Interviewer: The target is ribosome recycling factor from Candidatus Wildermuthbacteria: MYQEILNRIKPEMERVISFLDAELAKIRAGRVSIALIEDLLIDCYGAKNQLKQVASLSVSGPRTILIQPWDKTMLLNIEKSILSSGLGVNPIVEGDLVKLVFPAPTEDYRRNLAKVLSEKLEAAKVTVRRWREDGWRQIQDGFRQGKIREDDKFRAKDELQKLVDDYNKKIDEKGDRKNREIME

The starting minibinder is: SFEDLANKFFELLREKKKQGEKFTAEEIQAYFEQVEEENGVEITDPVLLRKKKMAIDAAQSVFGNQ

This is the structural model for those sequences.
Amino acid sequence: MYQEILNRIKPEMERVISFLDAELAKIRAGRVSIALIEDLLIDCYGAKNQLKQVASLSVSGPRTILIQPWDKTMLLNIEKSILSSGLGVNPIVEGDLVKLVFPAPTEDYRRNLAKVLSEKLEAAKVTVRRWREDGWRQIQDGFRQGKIREDDKFRAKDELQKLVDDYNKKIDEKGDRKNREIME
Amino acid sequence: SFEDLANKFFELLREKKKQGEKFTAEEIQAYFEQVEEENGVEITDPVLLRKKKMAIDAAQSVFGNQ
């Protein structure tokens, strides 16, 4: 029965939403916090580790984060990882520290955050599309095996598309809300 | 400071790797504790204990065979 296929896919769609919510919570136009950077992956001699695993992080002012690497030989790796991260700030190396000074919210900074937001939304929609493709493949297999009648195959396709449309709408609504927050 | 202690820990592991030593997860943890002892430090603060665990986990990722 095709309803079992939809019932297996729906929890995966909910996981997409939960993951997106967690990612969007990291996007803030206001005061800085270590949450912006602590999960950033740093290349540690061929191994990937989170920034919080290899450095002490602190806030030193309203828009300044200090990074003190535990292994001083990692200063340049941390600098490179931050430059490639799309945060839109240039790290400043001072002695054994990396200093991140976030600009006051300008139109350019907000535009950069909107780009990050757009990338997160698209990643969520890609995952939704993957589950649509998986669901449709299972419906087609059920039809070929004689377990799903032709009129039920048509209904299953329609219900799968409605499910996808509902989750894409949820993604868009979350995106619009975050975008208004960024632009405020 | 924790940052100085952690740097000494990573320096120790790098020197031992240059000498051809391979590490188990337990040995890496023991090396952190060795550095604590050599520097007269006993970490009891919960925040620093979490940082210690993170540093050991990162070292196991970089230097370990698991």

Designer: All structures and outcomes here are computed predictions, plausible but unconfirmed by experiment.

Interviewer: Is binding worse or better with Glu3→Gln/Lys51→Leu in the binder?

Designer: Far worse, by prediction. In the starting design, our reference, Glu3 hydrogen-bonds to target Ser56, and Lys51 lies against target Trp70. The variant has no reliable placement, and either change could be responsible.

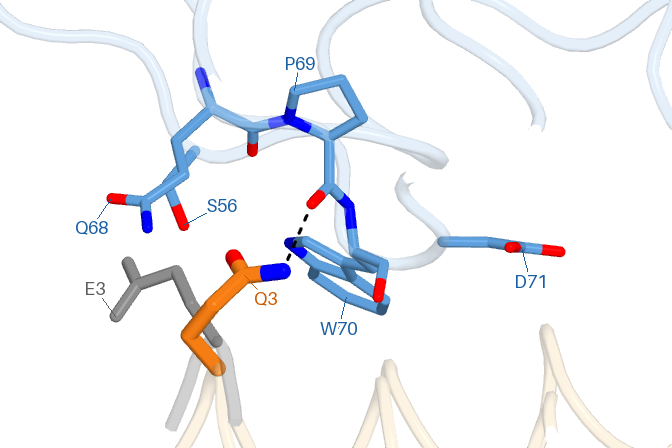
Glu3→Gln near target Ser56, Gln68 and Trp70, with the old side chain gray, the new one orange and target residues blue. Each close-up shows one of several predicted models, with close polar atoms joined by dashes; the description keeps to bonds found in a majority of the models.

Interviewer: Does Phe2→Trp help or hurt?

Designer: It is predicted to hurt badly. Phe2 rests against target Trp70, and with tryptophan there the binder no longer docks convincingly. The larger ring may not fit.

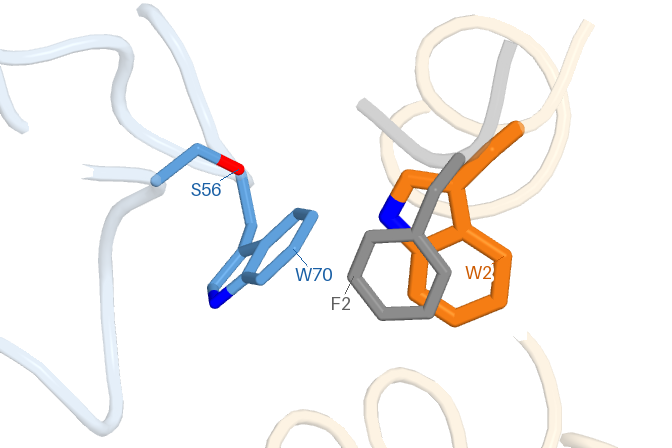
Phe2→Trp beside target Ser56 and Trp70.

Interviewer: Rate Asn7→Ala/Asp57→Leu as a modification to binding.

Designer: Very harmful, the model suggests. Asn7 hydrogen-bonds to the target backbone at Trp70 and Lys72, while Asp57 only grazes target Gln53. No clear binding mode remains. Losing asparagine's amide may matter, but the changes can't be separated.

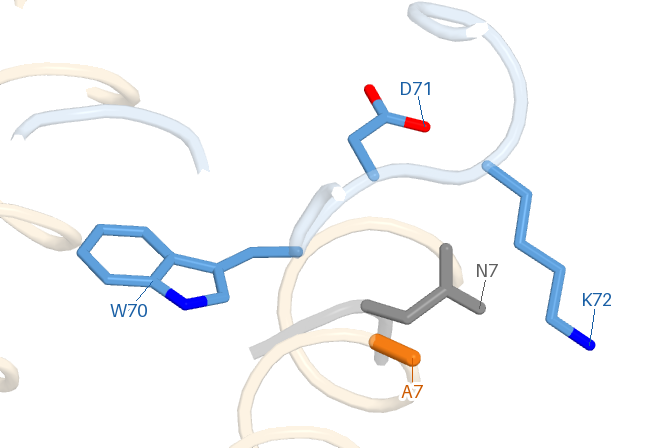
Asn7→Ala beside target Trp70, Asp71 and Lys72.

Interviewer: Is binding preserved in the Ala58→Phe variant?

Designer: Preserved and improved, as modelled. Ala58, on the binder's third helix, touches only target Gln53. The ring instead reaches target Cys44, Asn49, Val54 and Met74, probably covering a partly hydrophobic patch beyond a methyl group's reach. Although binder Met54 loses contact with target Lys52, this becomes the reference.

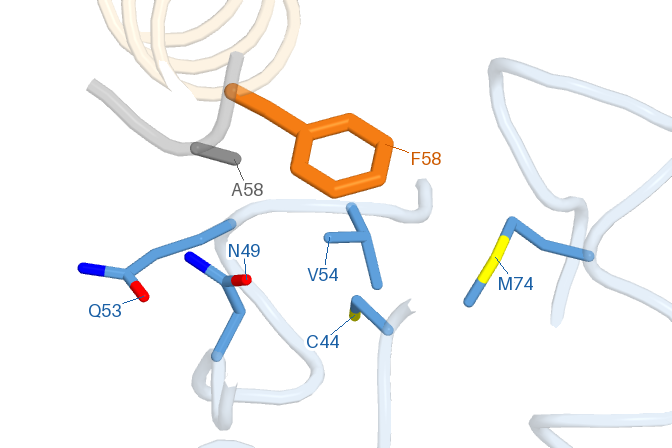
Ala58→Phe among target Cys44, Asn49, Gln53, Val54 and Met74.

Interviewer: True or false: Phe2→Met would boost affinity.

Designer: False; predicted affinity stays about level. Methionine only brushes target Trp70, but binder Phe58 gains contact with that ring while losing target Met74, so the shifts may cancel. The reference keeps Phe2.

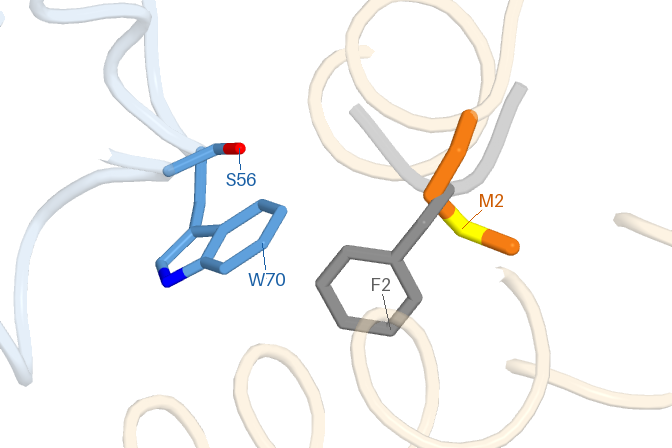
Phe2→Met beside target Ser56 and Trp70.

Interviewer: Phe10→Asn/Met54→Ser: good idea or bad idea?

Designer: Bad idea; computed binding drops sharply. Both original residues touch target Trp70, and the variant finds no dependable fit. Smaller polar side chains probably leave that ring poorly covered.

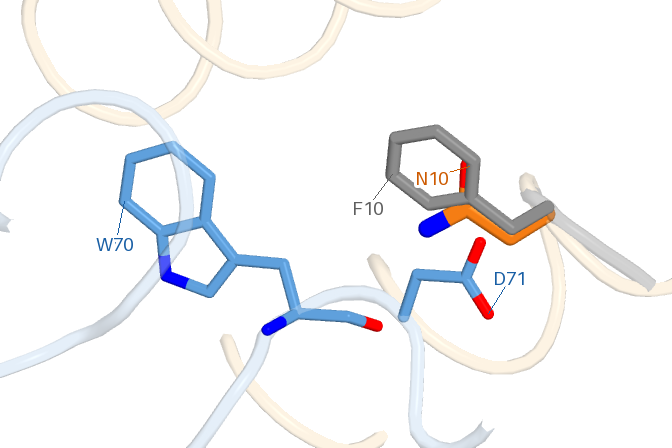
Phe10→Asn overlaid on the earlier pose, with target Trp70 and Asp71.

Interviewer: Is binding worse or better with Phe10→Tyr/Phe58→Asn/Ser61→Asp?

Designer: Much worse in the prediction, with docking uncertain. The changes add a hydroxyl near target Trp70 and Asp71, remove the ring covering target Val54 and Met74, and put a charge near target Asn49. Any of these could contribute.

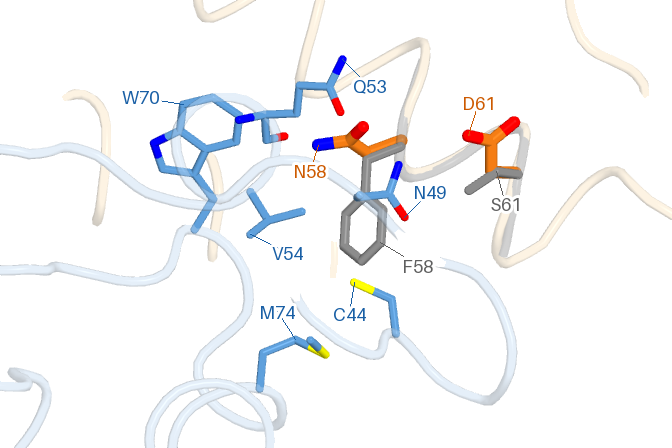
Phe58→Asn/Ser61→Asp overlaid on the earlier pose, with target Asn49, Val54 and Met74.

Interviewer: Does Phe10→Trp/Lys51→Tyr/Met54→Gln help or hurt?

Designer: It hurts predicted binding severely. All three original residues lie against target Trp70, and no credible complex forms without them. Two bulkier side chains might crowd that ring, while glutamine offers it a more polar neighbour.

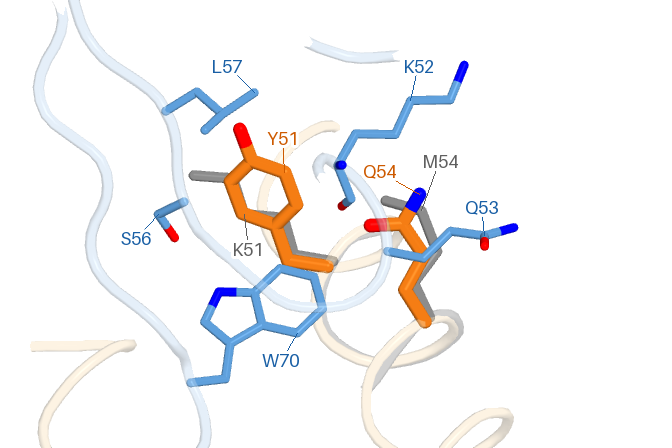
Lys51→Tyr/Met54→Gln overlaid on the earlier pose, with target Gln53 and Trp70.

Interviewer: How would you rate Phe2→His/Lys51→Arg/Met54→Phe?

Designer: Very harmful, most likely. These positions also surround target Trp70, and the model can't place the variant with confidence. Keeping a ring at binder position 2 and a positive charge at 51 isn't enough in this combination.

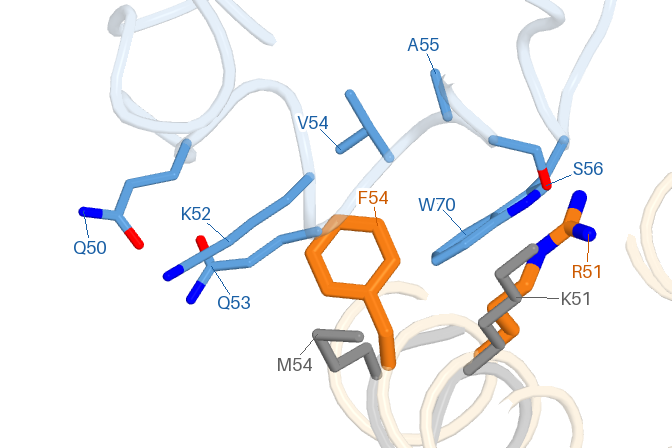
Lys51→Arg/Met54→Phe overlaid on the earlier pose, with target Lys52, Gln53 and Trp70.

Interviewer: Is binding preserved with Glu3→Phe/Glu27→Val?

Designer: Preserved and improved, by prediction. Phe3 gives up glutamate's hydrogen bond to target Ser56, stays against Ser56 and Gln68, and adds target Pro69 and Trp70. Binder Ser61 gains a hydrogen bond to target Asn49, while binder Asn7 loses its backbone bond to Trp70. Binder position 27 makes no lasting contact either way, so the new ring is a plausible explanation, though it isn't tested alone. Both changes enter the reference.

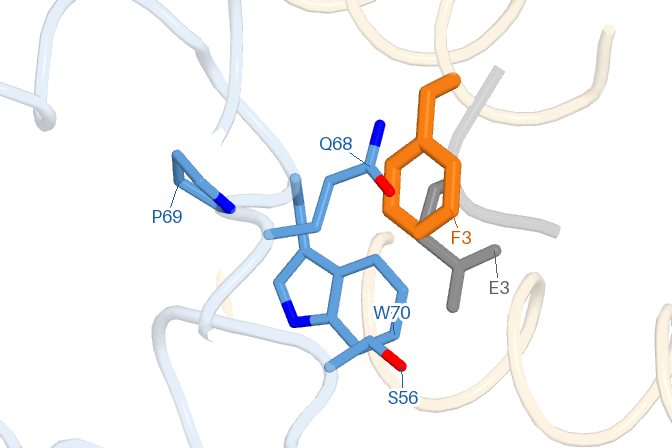
Glu3→Phe beside target Ser56, Gln68, Pro69 and Trp70.

Interviewer: True or false: Ala6→Gly/Met54→Gln/Phe58→Ile would raise affinity.

Designer: False; expected affinity falls steeply, and the binder's placement is unresolved. Isoleucine may not span Phe58's patch, glutamine replaces methionine against target Trp70, and glycine may loosen the first helix.

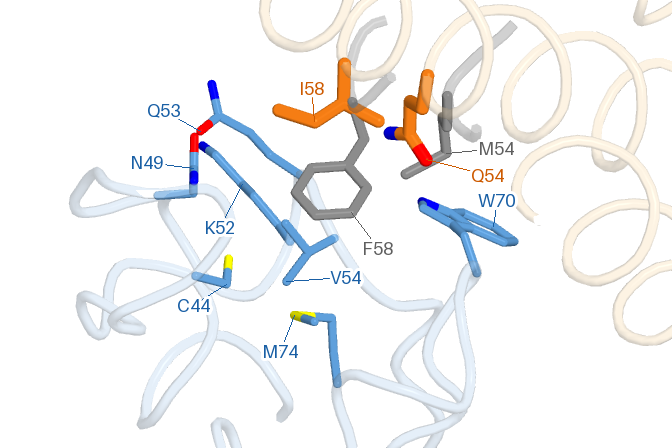
Met54→Gln/Phe58→Ile near target Cys44, Val54, Trp70 and Met74.

Interviewer: Is Met54→Arg a good idea or a bad one?

Designer: Neither, really. Modelled binding holds steady. Arginine keeps the contact with target Trp70 and hydrogen-bonds to the target backbone at Lys52 and Ala55, while binder Phe63 meets target Tyr45. The cost of partly burying a charge may offset those gains. The reference is unchanged.

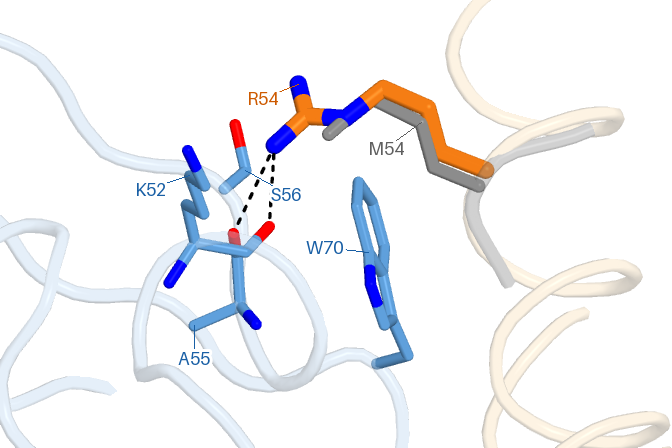
Met54→Arg beside target Lys52, Ala55 and Trp70.

Interviewer: Is binding worse or better with Ser61→Ala?

Designer: Neither; the prediction is essentially unchanged. Alanine loses serine's hydrogen bond to target Asn49, suggesting that bond is worth little, perhaps because water can replace it. The reference stays.

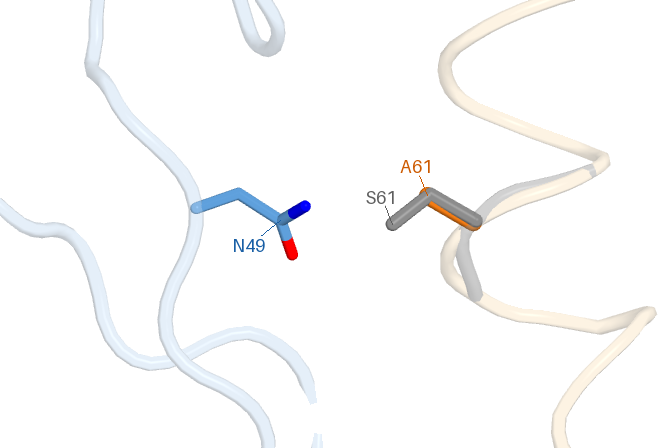
Ser61→Ala beside target Asn49.

Interviewer: Does Phe2→Leu/Ala6→Val/Val62→Gln help or hurt?

Designer: It hurts, as computed. Leu2 loses target Trp70, though Val6 now rests on it, and Gln62 trades packing against target Tyr45 for a hydrogen bond to target Asn49. Binder Asn7 also lets go of target Lys72. The new contacts apparently don't repay the losses.

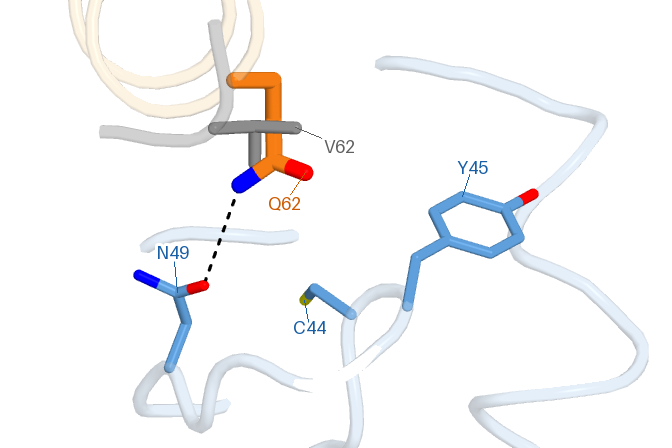
Val62→Gln near target Cys44, Tyr45 and Asn49.

Interviewer: Rate Arg14→Ile/Met54→Tyr/Phe58→Leu.

Designer: Very harmful, most likely, with no trustworthy complex predicted. Isoleucine can't keep Arg14's salt bridge to target Asp71, tyrosine adds bulk by target Trp70, and leucine offers less surface than Phe58. Their shares of the damage are unknown.

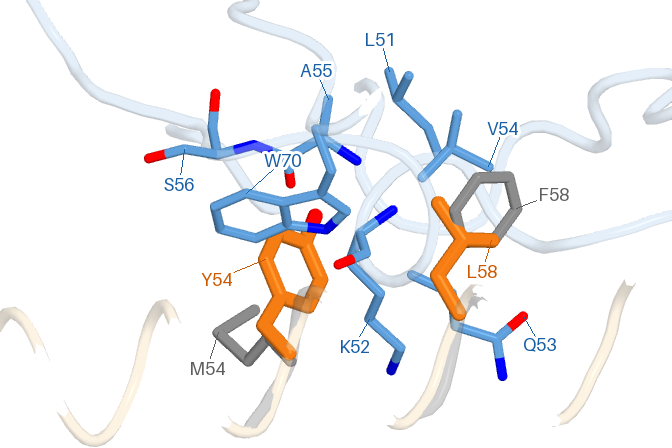
Met54→Tyr/Phe58→Leu overlaid on the earlier pose, with target Gln53, Val54 and Trp70.

Interviewer: Is binding preserved in the Ala30→Gly variant?

Designer: Yes, essentially preserved in the model. This position on the binder's second helix has no persistent target contact with either residue. The reference keeps alanine.

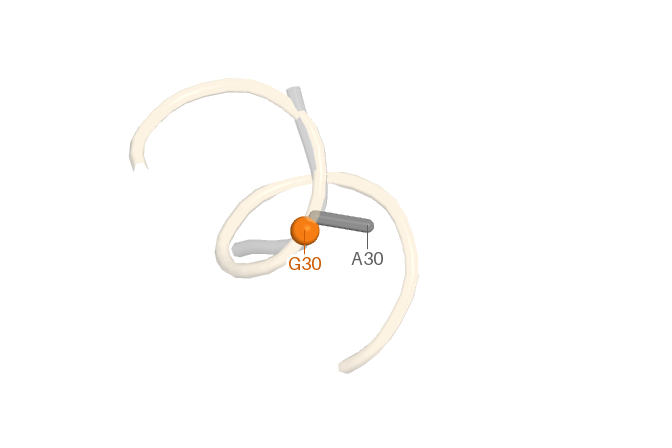
Ala30→Gly, with no target residue near enough to draw.

Interviewer: True or false: Lys17→Arg/Met54→Arg/Ser61→Ala would boost affinity.

Designer: True, predicted affinity goes up. Arg54 again bonds to the target backbone at Lys52 and Ala55, binder Phe63 meets target Tyr45, and Ala61 gives up the bond to target Asn49. Arg17 just grazes Tyr45, where lysine had no steady contact. The other two changes are each neutral alone, so Arg17 or the combination may be responsible, but the contacts don't clearly explain the gain. This becomes the reference.

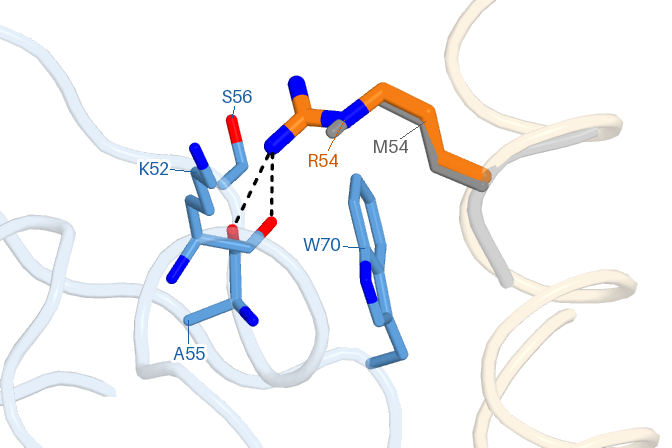
Met54→Arg with target Lys52, Ala55, Ser56 and Trp70.

Interviewer: And Phe58→Ala: good idea or bad idea?

Designer: Bad idea; predicted binding drops a long way. Phe58 touches target Cys44, Asn49, Gln53, Val54, Trp70 and Met74, whereas alanine scarcely reaches Gln53 and Trp70. This single change supports the ring's role as an anchor, and Phe58 stays.

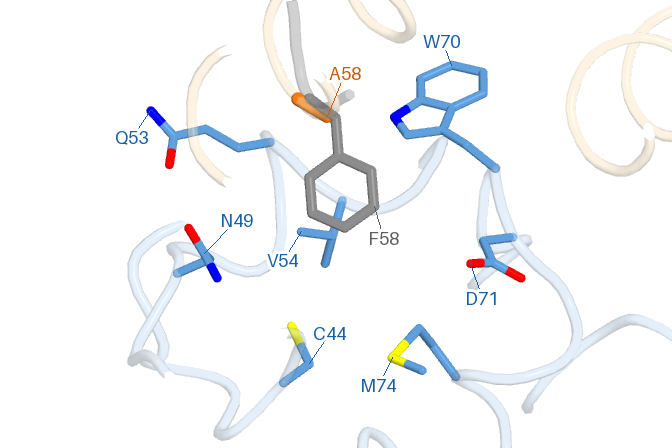
Phe58→Ala among target Cys44, Gln53, Val54, Trp70 and Met74.

Interviewer: Which design is best overall?

Designer: The one carrying Glu3→Phe/Lys17→Arg/Glu27→Val/Met54→Arg/Ala58→Phe/Ser61→Ala. It is predicted to bind far better than the start, with a confidently modelled interface: SFFDLANKFFELLREKRKQGEKFTAEVIQAYFEQVEEENGVEITDPVLLRKKKRAIDFAQAVFGNQ

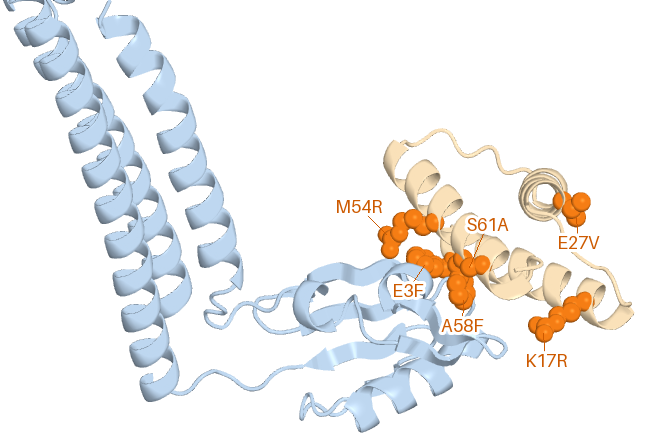
The final complex, with the target pale blue, the binder pale orange and side chains that differ from the start as orange spheres.

Interviewer: What does this target want from a binder?

Designer: The predictions favor enclosing target Trp70 between two binder helices, with Phe2, Phe3 and Phe10 on the first and Lys51, Arg54, Ala55 and Phe58 on the third. The clearest preference is phenylalanine at 58, covering the patch around target Cys44, Val54 and Met74. Phenylalanine at binder position 3 also looks favorable, though its evidence comes from a paired change. Position 2 accepts phenylalanine or methionine, and 54 accepts methionine or arginine, both long and flexible.

Around that core, the favored design has binder Asn7 bonding to the backbone of target Lys72, binder Arg14 pairing with target Asp71, and binder Val62 and Phe63 against target Tyr45. The predictions disfavor tryptophan at binder position 2, alanine at 58, and replacing several of Trp70's neighbours together with more polar or bulkier residues. An extra hydrogen bond alone need not improve predicted binding.